A binder for the DUF1883 domain-containing protein of Enterobacter bugandensis faced a site of mixed chemistry. Carboxylates and amides, which need polar partners once water is displaced, lay near aromatic and aliphatic side chains spread over strands, helices and loops. The problem was to cover the greasy parts without leaving the polar ones unsatisfied.

Target sequence: MDNVVAEKLFLKENDGVRVNSNDRCAIFLLNDFELNSFISALKRGMLTPVYQSTPVEVFSPSSEIWNVVICFQGAARKIRFNMERIESLD

The starting binder was a 122-residue nanobody: QVQLQESGGGLVQPGGSLRLSCSASGSTSNIYIMGWYRQALGKQRELVANININGKTRYIDSVKGRFTISRDNAKNMVYLQMNSLKPEDTAVYFCNAVKQLGRGFIQQESYWGQGTQVTVSS

Predicted structure:
């Protein structure tokens, strides 16, 4: 899948990630158990991400290791992006 | 489907205080995070502070100790108390609400207000 990237990282509750890109995207926070089901649903057309213009930010609901999965809409000829962590300082 | 309305912006002298308010209306169930972003002229919008449904807060370093975010879940309101204001705080402040979408896989969707101007100058 050319339009999907994933990175595994630990996020504390209310930490987040910010994605900047030349393409619209949707970000999902998935544990390892959910990841296989997610990929299957995406391949079967049973999941329709809600794509947004960047910057797109998501915030962790709990302190654990997440798969940060970025789905790009695929409108850009060559997708360029970066991902930044938004760490809790309190 | 979530409408956000800010109020409380204005012109103040350095060292002054302002209190921003934001009300959410429409489909307000499952608003997980409420917060404030700001955008100064010629700059990108940046997070200032947010607060999740459990009351956990986040502040950027430049406002910590001066700004306080709070939330009234029953009224779907979020507030930003801004003390010890500096010229560098001059910006349009946008209210933000984040809904959690529940279709088996969690995705978050952001809603934005129209913005309220805060100007800090002599």

Residues are numbered sequentially along each chain, without an antibody numbering scheme. All structures, and all effects on binding, came from computation and were not measured.

In the starting model, the binder's CDR2 met the polar patch of target E13, N14 and D15. CDR1 rested against target F59 and P61, and framework Y37 hydrogen-bonded to target E57. CDR3 ran from the target's helical E34, S37 and F38 across F28 and V50 to V58. Each mutant was compared with the parent sequence, the leading design at that point.

The substitution E109A, in CDR3, left predicted binding about level. The glutamate had only grazed target V50 and Q52, and alanine still grazed Q52. Binder N50 lost its hydrogen bond to target N14, and binder K64 its salt bridge to target D90, at no evident net cost. The carboxylate seemed to contribute little, and the parent sequence stayed as it was.

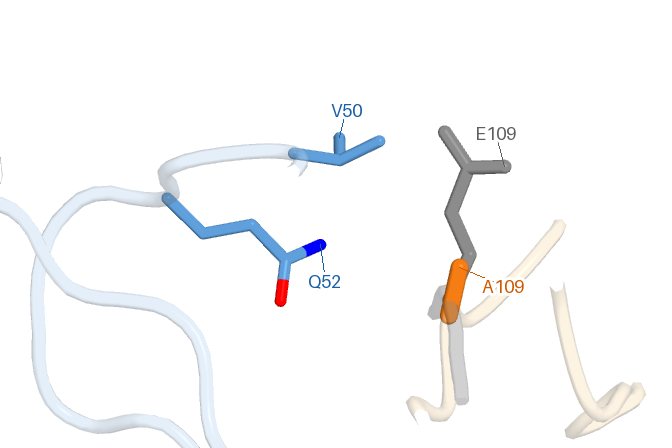
E109A near target V50 and Q52, with the old side chain in gray, the new one in orange and target residues in blue. Each close-up shows one of several predicted models, with close polar atoms joined by dashes; the description keeps to bonds found in a majority of the models.

K56V, in CDR2, was predicted to boost binding greatly. Lysine had leaned against target E13, with no salt bridge despite their opposite charges, and had hydrogen-bonded to target N14 through its backbone. Valine kept that bond and lay against both residues, although binder F105 lost touch with target F28. A short, β-branched side chain plausibly fitted more snugly and steadied the backbone. This mutant became the parent sequence.

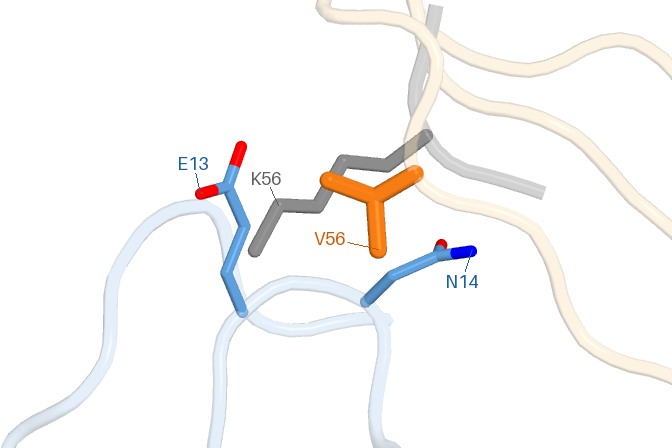
K56V beside target E13 and N14.

With Q108M, in CDR3, the modelled interface deteriorated severely. Glutamine had rested on target V58 and hydrogen-bonded to the backbone of target F59. Methionine has no amide to make that bond, and apparently offered nothing in exchange. The mutant could not be placed reliably on the target, so its own contacts were unknown, and it was dropped.

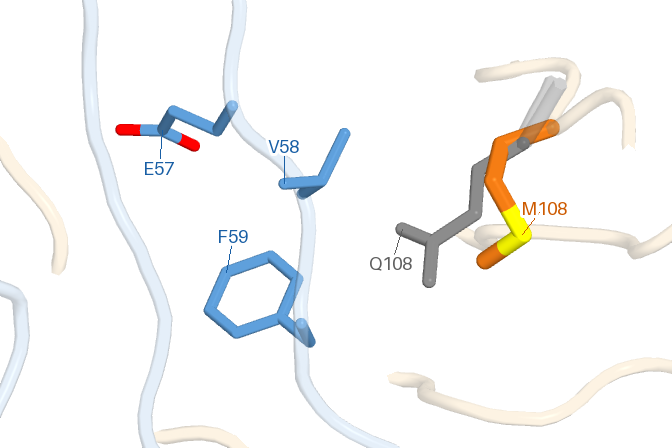
Q108M overlaid on the parent pose, with target E57, V58 and F59.

F105L, also in CDR3, came out far behind in the prediction. The phenyl ring had covered target L30, S37 and F38, whereas leucine reached only L30 and F38. Binder I106 gained contact with target P61 and W66, while binder Q107 no longer nestled against target V50. These shifts suggested that the loop had settled differently, and phenylalanine was retained.

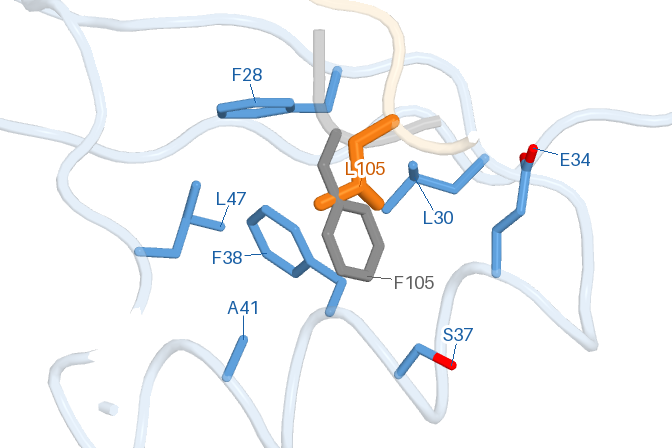
F105L among target F28, L30, E34, S37, F38, A41 and L47.

The calculation strongly disfavored N50K, in CDR2. Asparagine had hydrogen-bonded to target N14, but the longer lysine lay against target F59 instead. Binder R58 also lost its bond to the N14 backbone and some contact with target D15, and binder Y37 loosened against target E57. A long cation close to R58 probably disturbed a polar network that the small, neutral amide fitted, and N50 stayed.

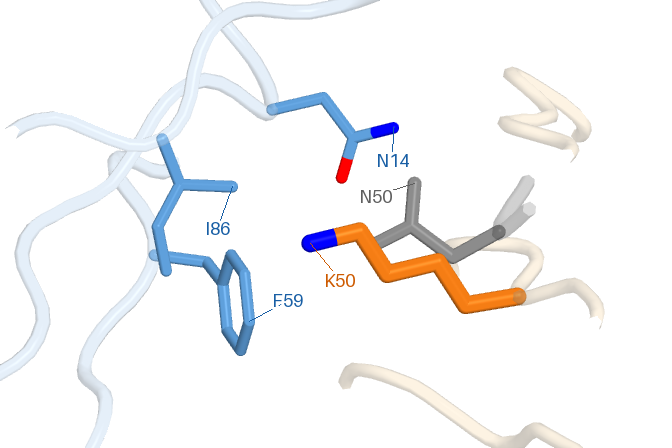
N50K with target N14, F59 and I86.

V56G was expected to hurt binding badly. Glycine removed the side chain that had lain against target E13 and N14, and no dependable binding mode emerged. It could in principle have made the same backbone hydrogen bond, so the earlier gain seemed to need valine's bulk or stiffness, beyond the mere removal of lysine. Valine was kept.

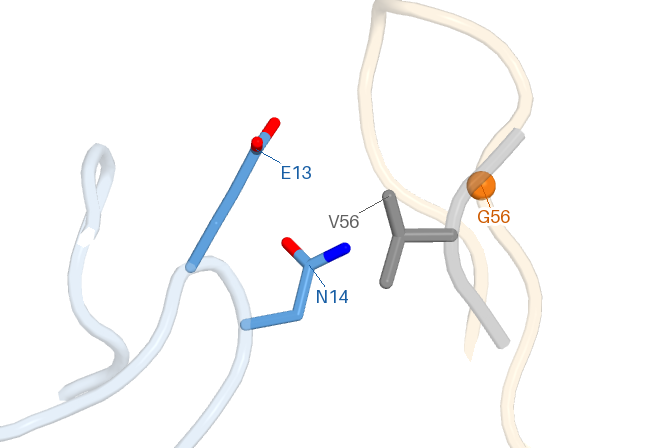
V56G beside target E13 and N14.

R58P, in CDR2, was predicted to diminish binding sharply. Arginine had formed a salt bridge with target D15, hydrogen-bonded to the backbone of target N14 and stretched along target I86 and E87. Proline has neither the charge nor the reach, and its ring constrains the main chain. The model found no convincing placement, and the substitution was discarded.

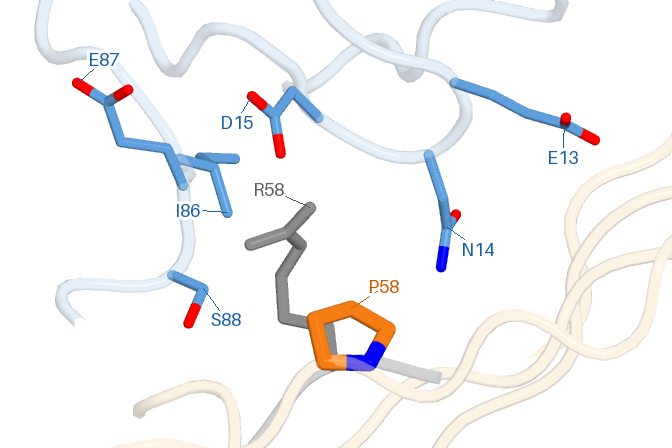
R58P superimposed on the parent pose, near target N14, D15, I86 and E87.

Q108E fell far behind the parent sequence in the prediction, with no trustworthy complex to inspect. Glutamate has nearly the shape of glutamine but cannot donate a hydrogen bond, which the contact with the target's F59 backbone may have required. It would also have brought a negative charge near target V58 and E57. The parent sequence was unchanged.

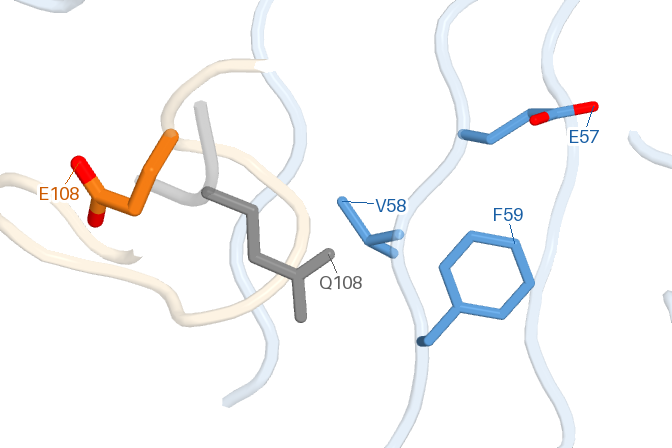
Q108E overlaid on the parent pose, with target E57, V58 and F59.

The CDR3 mutant F105Y/Q107L/Q108L was heavily disfavored by the calculation. It added a hydroxyl to the ring that faced target L30 and F38, and removed the amides that had bonded to the backbone of target V50 and F59. Binder Q107 had also rested on target F28 and V50. With the binding mode unresolved, no single substitution could be blamed, and none was carried forward.

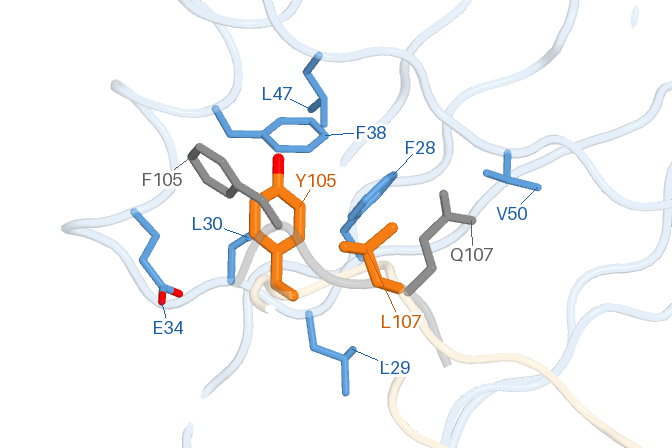
F105Y and Q107L superimposed on the parent pose, among target F28, L30, F38 and V50.

F105V made little difference to predicted binding. Valine gave up target S37 but touched target F28, L30, E34 and F38. Binder I106 gained a backbone hydrogen bond with target L29 and contact with P61 and W66, while binder Q107 and R58 loosened against target V50 and D15, respectively. An aromatic ring was thus not essential. The new backbone bond may have compensated in a way not seen with leucine, but the parent sequence kept F105.

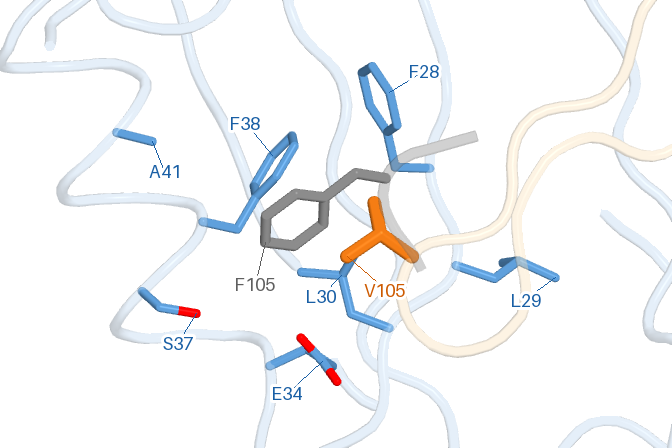
F105V among target F28, L29, L30, E34, S37 and F38.

On the substitution R58Q, the modelled interface deteriorated drastically, and the binder had no well-defined position. Glutamine can still donate hydrogen bonds and suits the main chain better than proline, but it is shorter than arginine and cannot form a salt bridge with target D15. Together, the two replacements pointed to a need for arginine's charge and reach, and R58 remained.

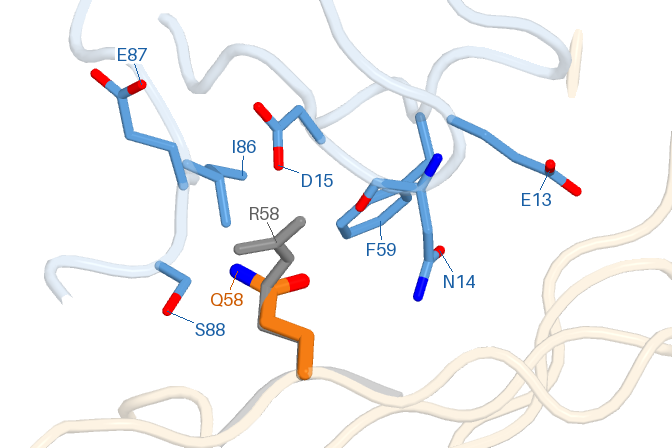
R58Q overlaid on the parent pose, near target N14, D15, I86 and E87.

G104R, in CDR3, was expected to help binding. Glycine's backbone hydrogen bond with target L29 disappeared, and arginine only brushed target S37, so its own contacts did not explain the gain. However, the adjacent binder F105 now reached target F28 and L47, and binder K64 bonded to the backbone of target L89. Replacing a flexible glycine may have seated the phenyl ring better. The mutant became the new parent sequence.

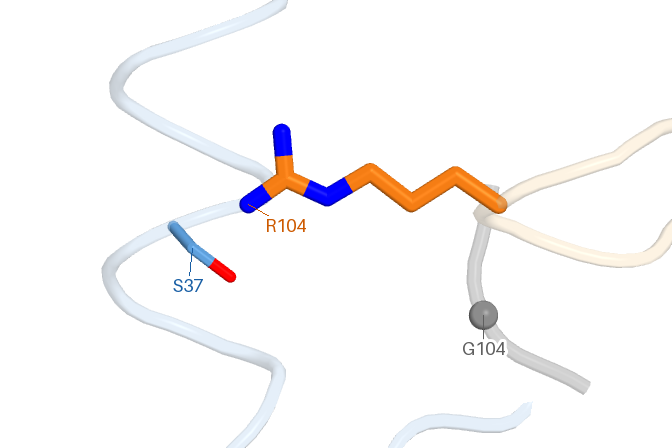
G104R near target S37, with the previous binder laid onto the new pose.

Y32N/I33V/E109A, which altered CDR1 and CDR3, came out ahead in the prediction. Tyrosine had lain against target P61, whereas asparagine made no lasting contact. The smaller V33 stayed on target F59, now joined by binder V98, and position 109 remained at the fringe of target Q52. Binder D61 and K64 lost their contacts with target L89, and binder Q108 a backbone bond to Q52. Trimming CDR1 may have let F59 sit more closely, but neither CDR1 substitution was tested alone, and E109A had been neutral in an earlier background. All three entered the parent sequence.

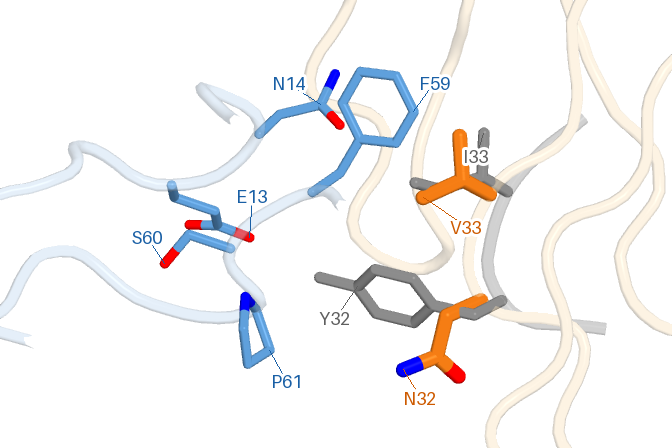
I33V and Y32N near target F59, S60 and P61.

T57L/R58E/R104G was predicted to diminish binding severely, and gave no credible complex. Binder T57 had only skimmed target N14, and binder R104 target E34 and S37. R58E, by contrast, put a negative charge where arginine had paired with target D15, close to target E87. Repulsion was a likely cause, consistent with the other replacements of R58, though the accompanying substitutions may have contributed. The mutant was set aside.

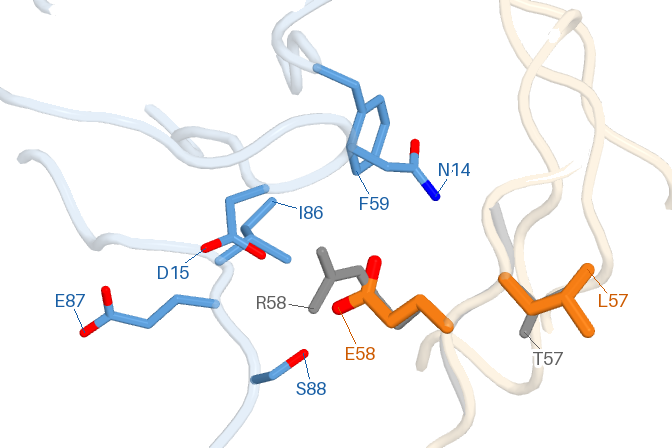
R58E and T57L superimposed on the parent pose, near target N14, D15, I86 and E87.

The calculation placed V56I/R104G/Q108Y far behind. Isoleucine reproduced valine's contacts with target E13 and N14, and glycine at 104 made no persistent contact. Tyrosine traded the bond to target F59 for a backbone hydrogen bond with target I27 and contact with L29 and V58, while binder R58 slipped off target I86 and E87. Undoing G104R may have been part of the cost, but the contacts did not single out a cause. None of these substitutions was kept.

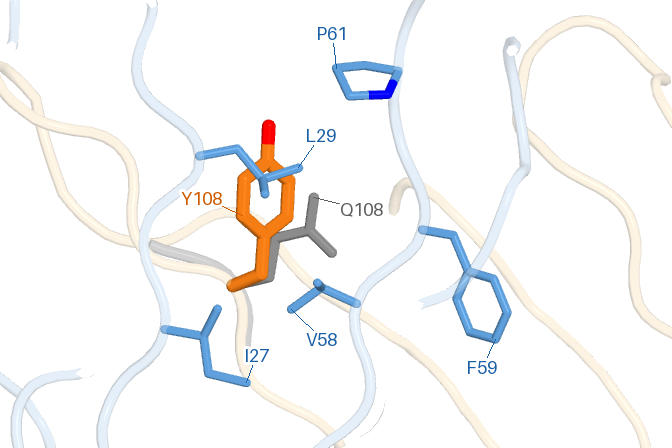
Q108Y among target I27, L29, V58, F59 and P61.

A109T left the modelled interface essentially unchanged. Threonine, like alanine and glutamate before it, made only glancing contact with target Q52. Acidic, small nonpolar and hydroxyl-bearing side chains had all been tolerated, as expected at the rim of an interface. Alanine stayed in the parent sequence.

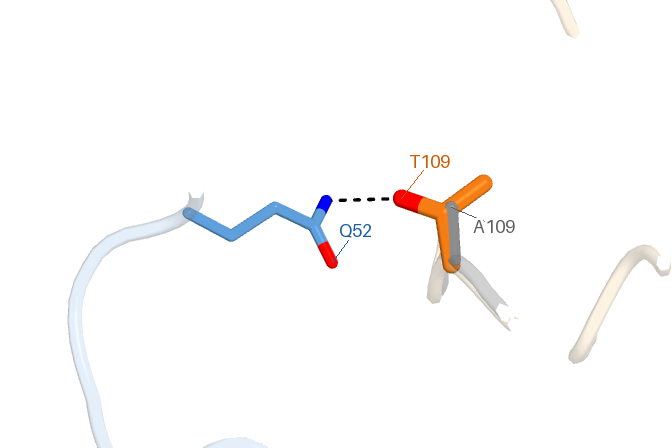
A109T beside target Q52.

V33R/F105W/Q107L was expected to hurt binding greatly, and its orientation on the target remained uncertain. It put a long cation where valine had touched target F59, enlarged a ring already surrounded by target F28, L30, F38 and L47, and removed the amide bonded to the target's V50 backbone. Any of these could have been responsible. Q107L had appeared in both this and an earlier disfavored mutant, but never alone. The parent sequence stood.

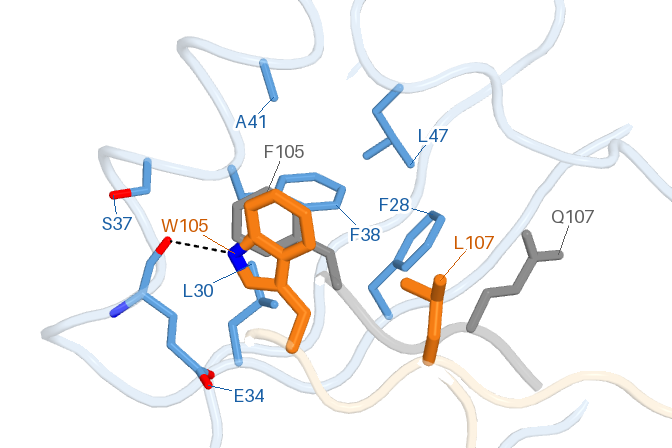
F105W and Q107L with target F28, L30, E34, S37, F38 and L47.

With Q108L alone, the modelled interface improved. Leucine gave up glutamine's bond to the backbone of target F59, lay against target L29 and V58, and formed a backbone hydrogen bond with target I27. Binder I106 and S110 gained bonds to the backbone of target L29 and E57, and binder V98 reached target V58. Binder N52 and R58 lost some contact with target N14 and E87, respectively. CDR3 thus appeared to pair with the edge of a target strand.

Hydrophobicity alone could not explain this, since methionine had fared poorly, as had leucine itself in an earlier triple mutant. Tyrosine had made similar contacts within another disfavored combination. Leucine's compact, branched shape may have mattered, along with the substitutions that the parent sequence had acquired. Q108L was retained.

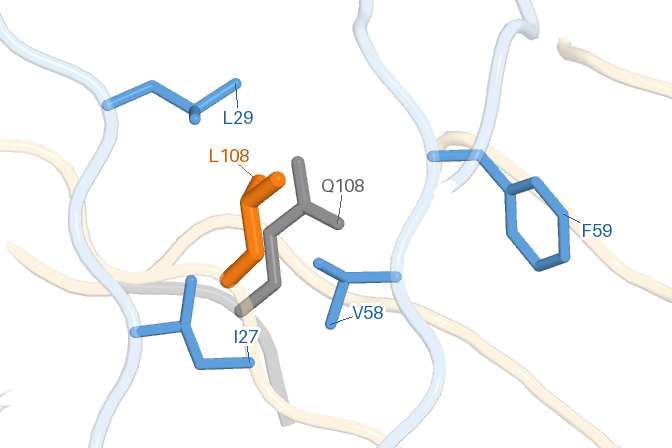
Q108L among target I27, L29, V58 and F59.

The best design overall carried Y32N/I33V/K56V/G104R/Q108L/E109A. It came out far ahead of the starting nanobody in the prediction, and its interface was modelled with confidence.

Final sequence: QVQLQESGGGLVQPGGSLRLSCSASGSTSNINVMGWYRQALGKQRELVANININGVTRYIDSVKGRFTISRDNAKNMVYLQMNSLKPEDTAVYFCNAVKQLGRRFIQLASYWGQGTQVTVSS

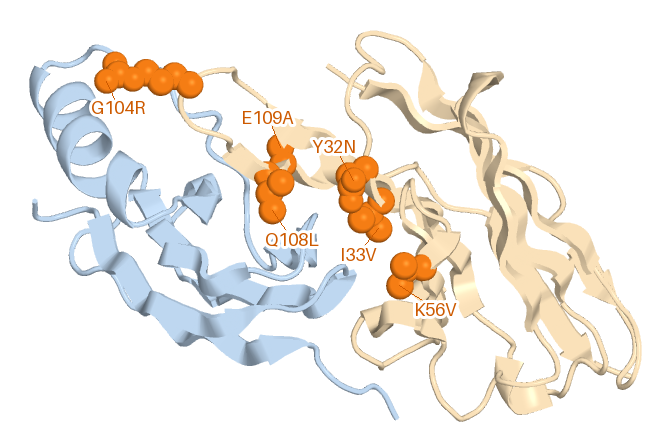
The final complex, with the target in pale blue, the binder in pale orange and the side chains that differ from the start as orange spheres.

At the target's polar patch, the predictions favored arginine at binder position 58 to pair with D15, a small amide at 50 to bond with N14, and valine at 56 against E13. Binder N52 and N54 bonded to target E13, and binder Y37 to target E57, though none of these was varied.

On the nonpolar face, the predictions favored phenylalanine at binder position 105 among target F28, L30, F38 and L47, with valine tolerated in an earlier parent. They preferred arginine to glycine at 104 and, in the later background, leucine at 108 against target L29 and V58, supported by backbone pairing with target I27 and L29. Binder V33 and V98 covered target F59, and binder Q107 bonded to the backbone of target V50, while position 109 was permissive. The calculation argued against replacing R58, and against lysine at 50, glycine at 56, leucine at 105, and methionine or glutamate at 108. Larger rings at 105 and leucine at 107 were also suspect, although they were disfavored only in combinations.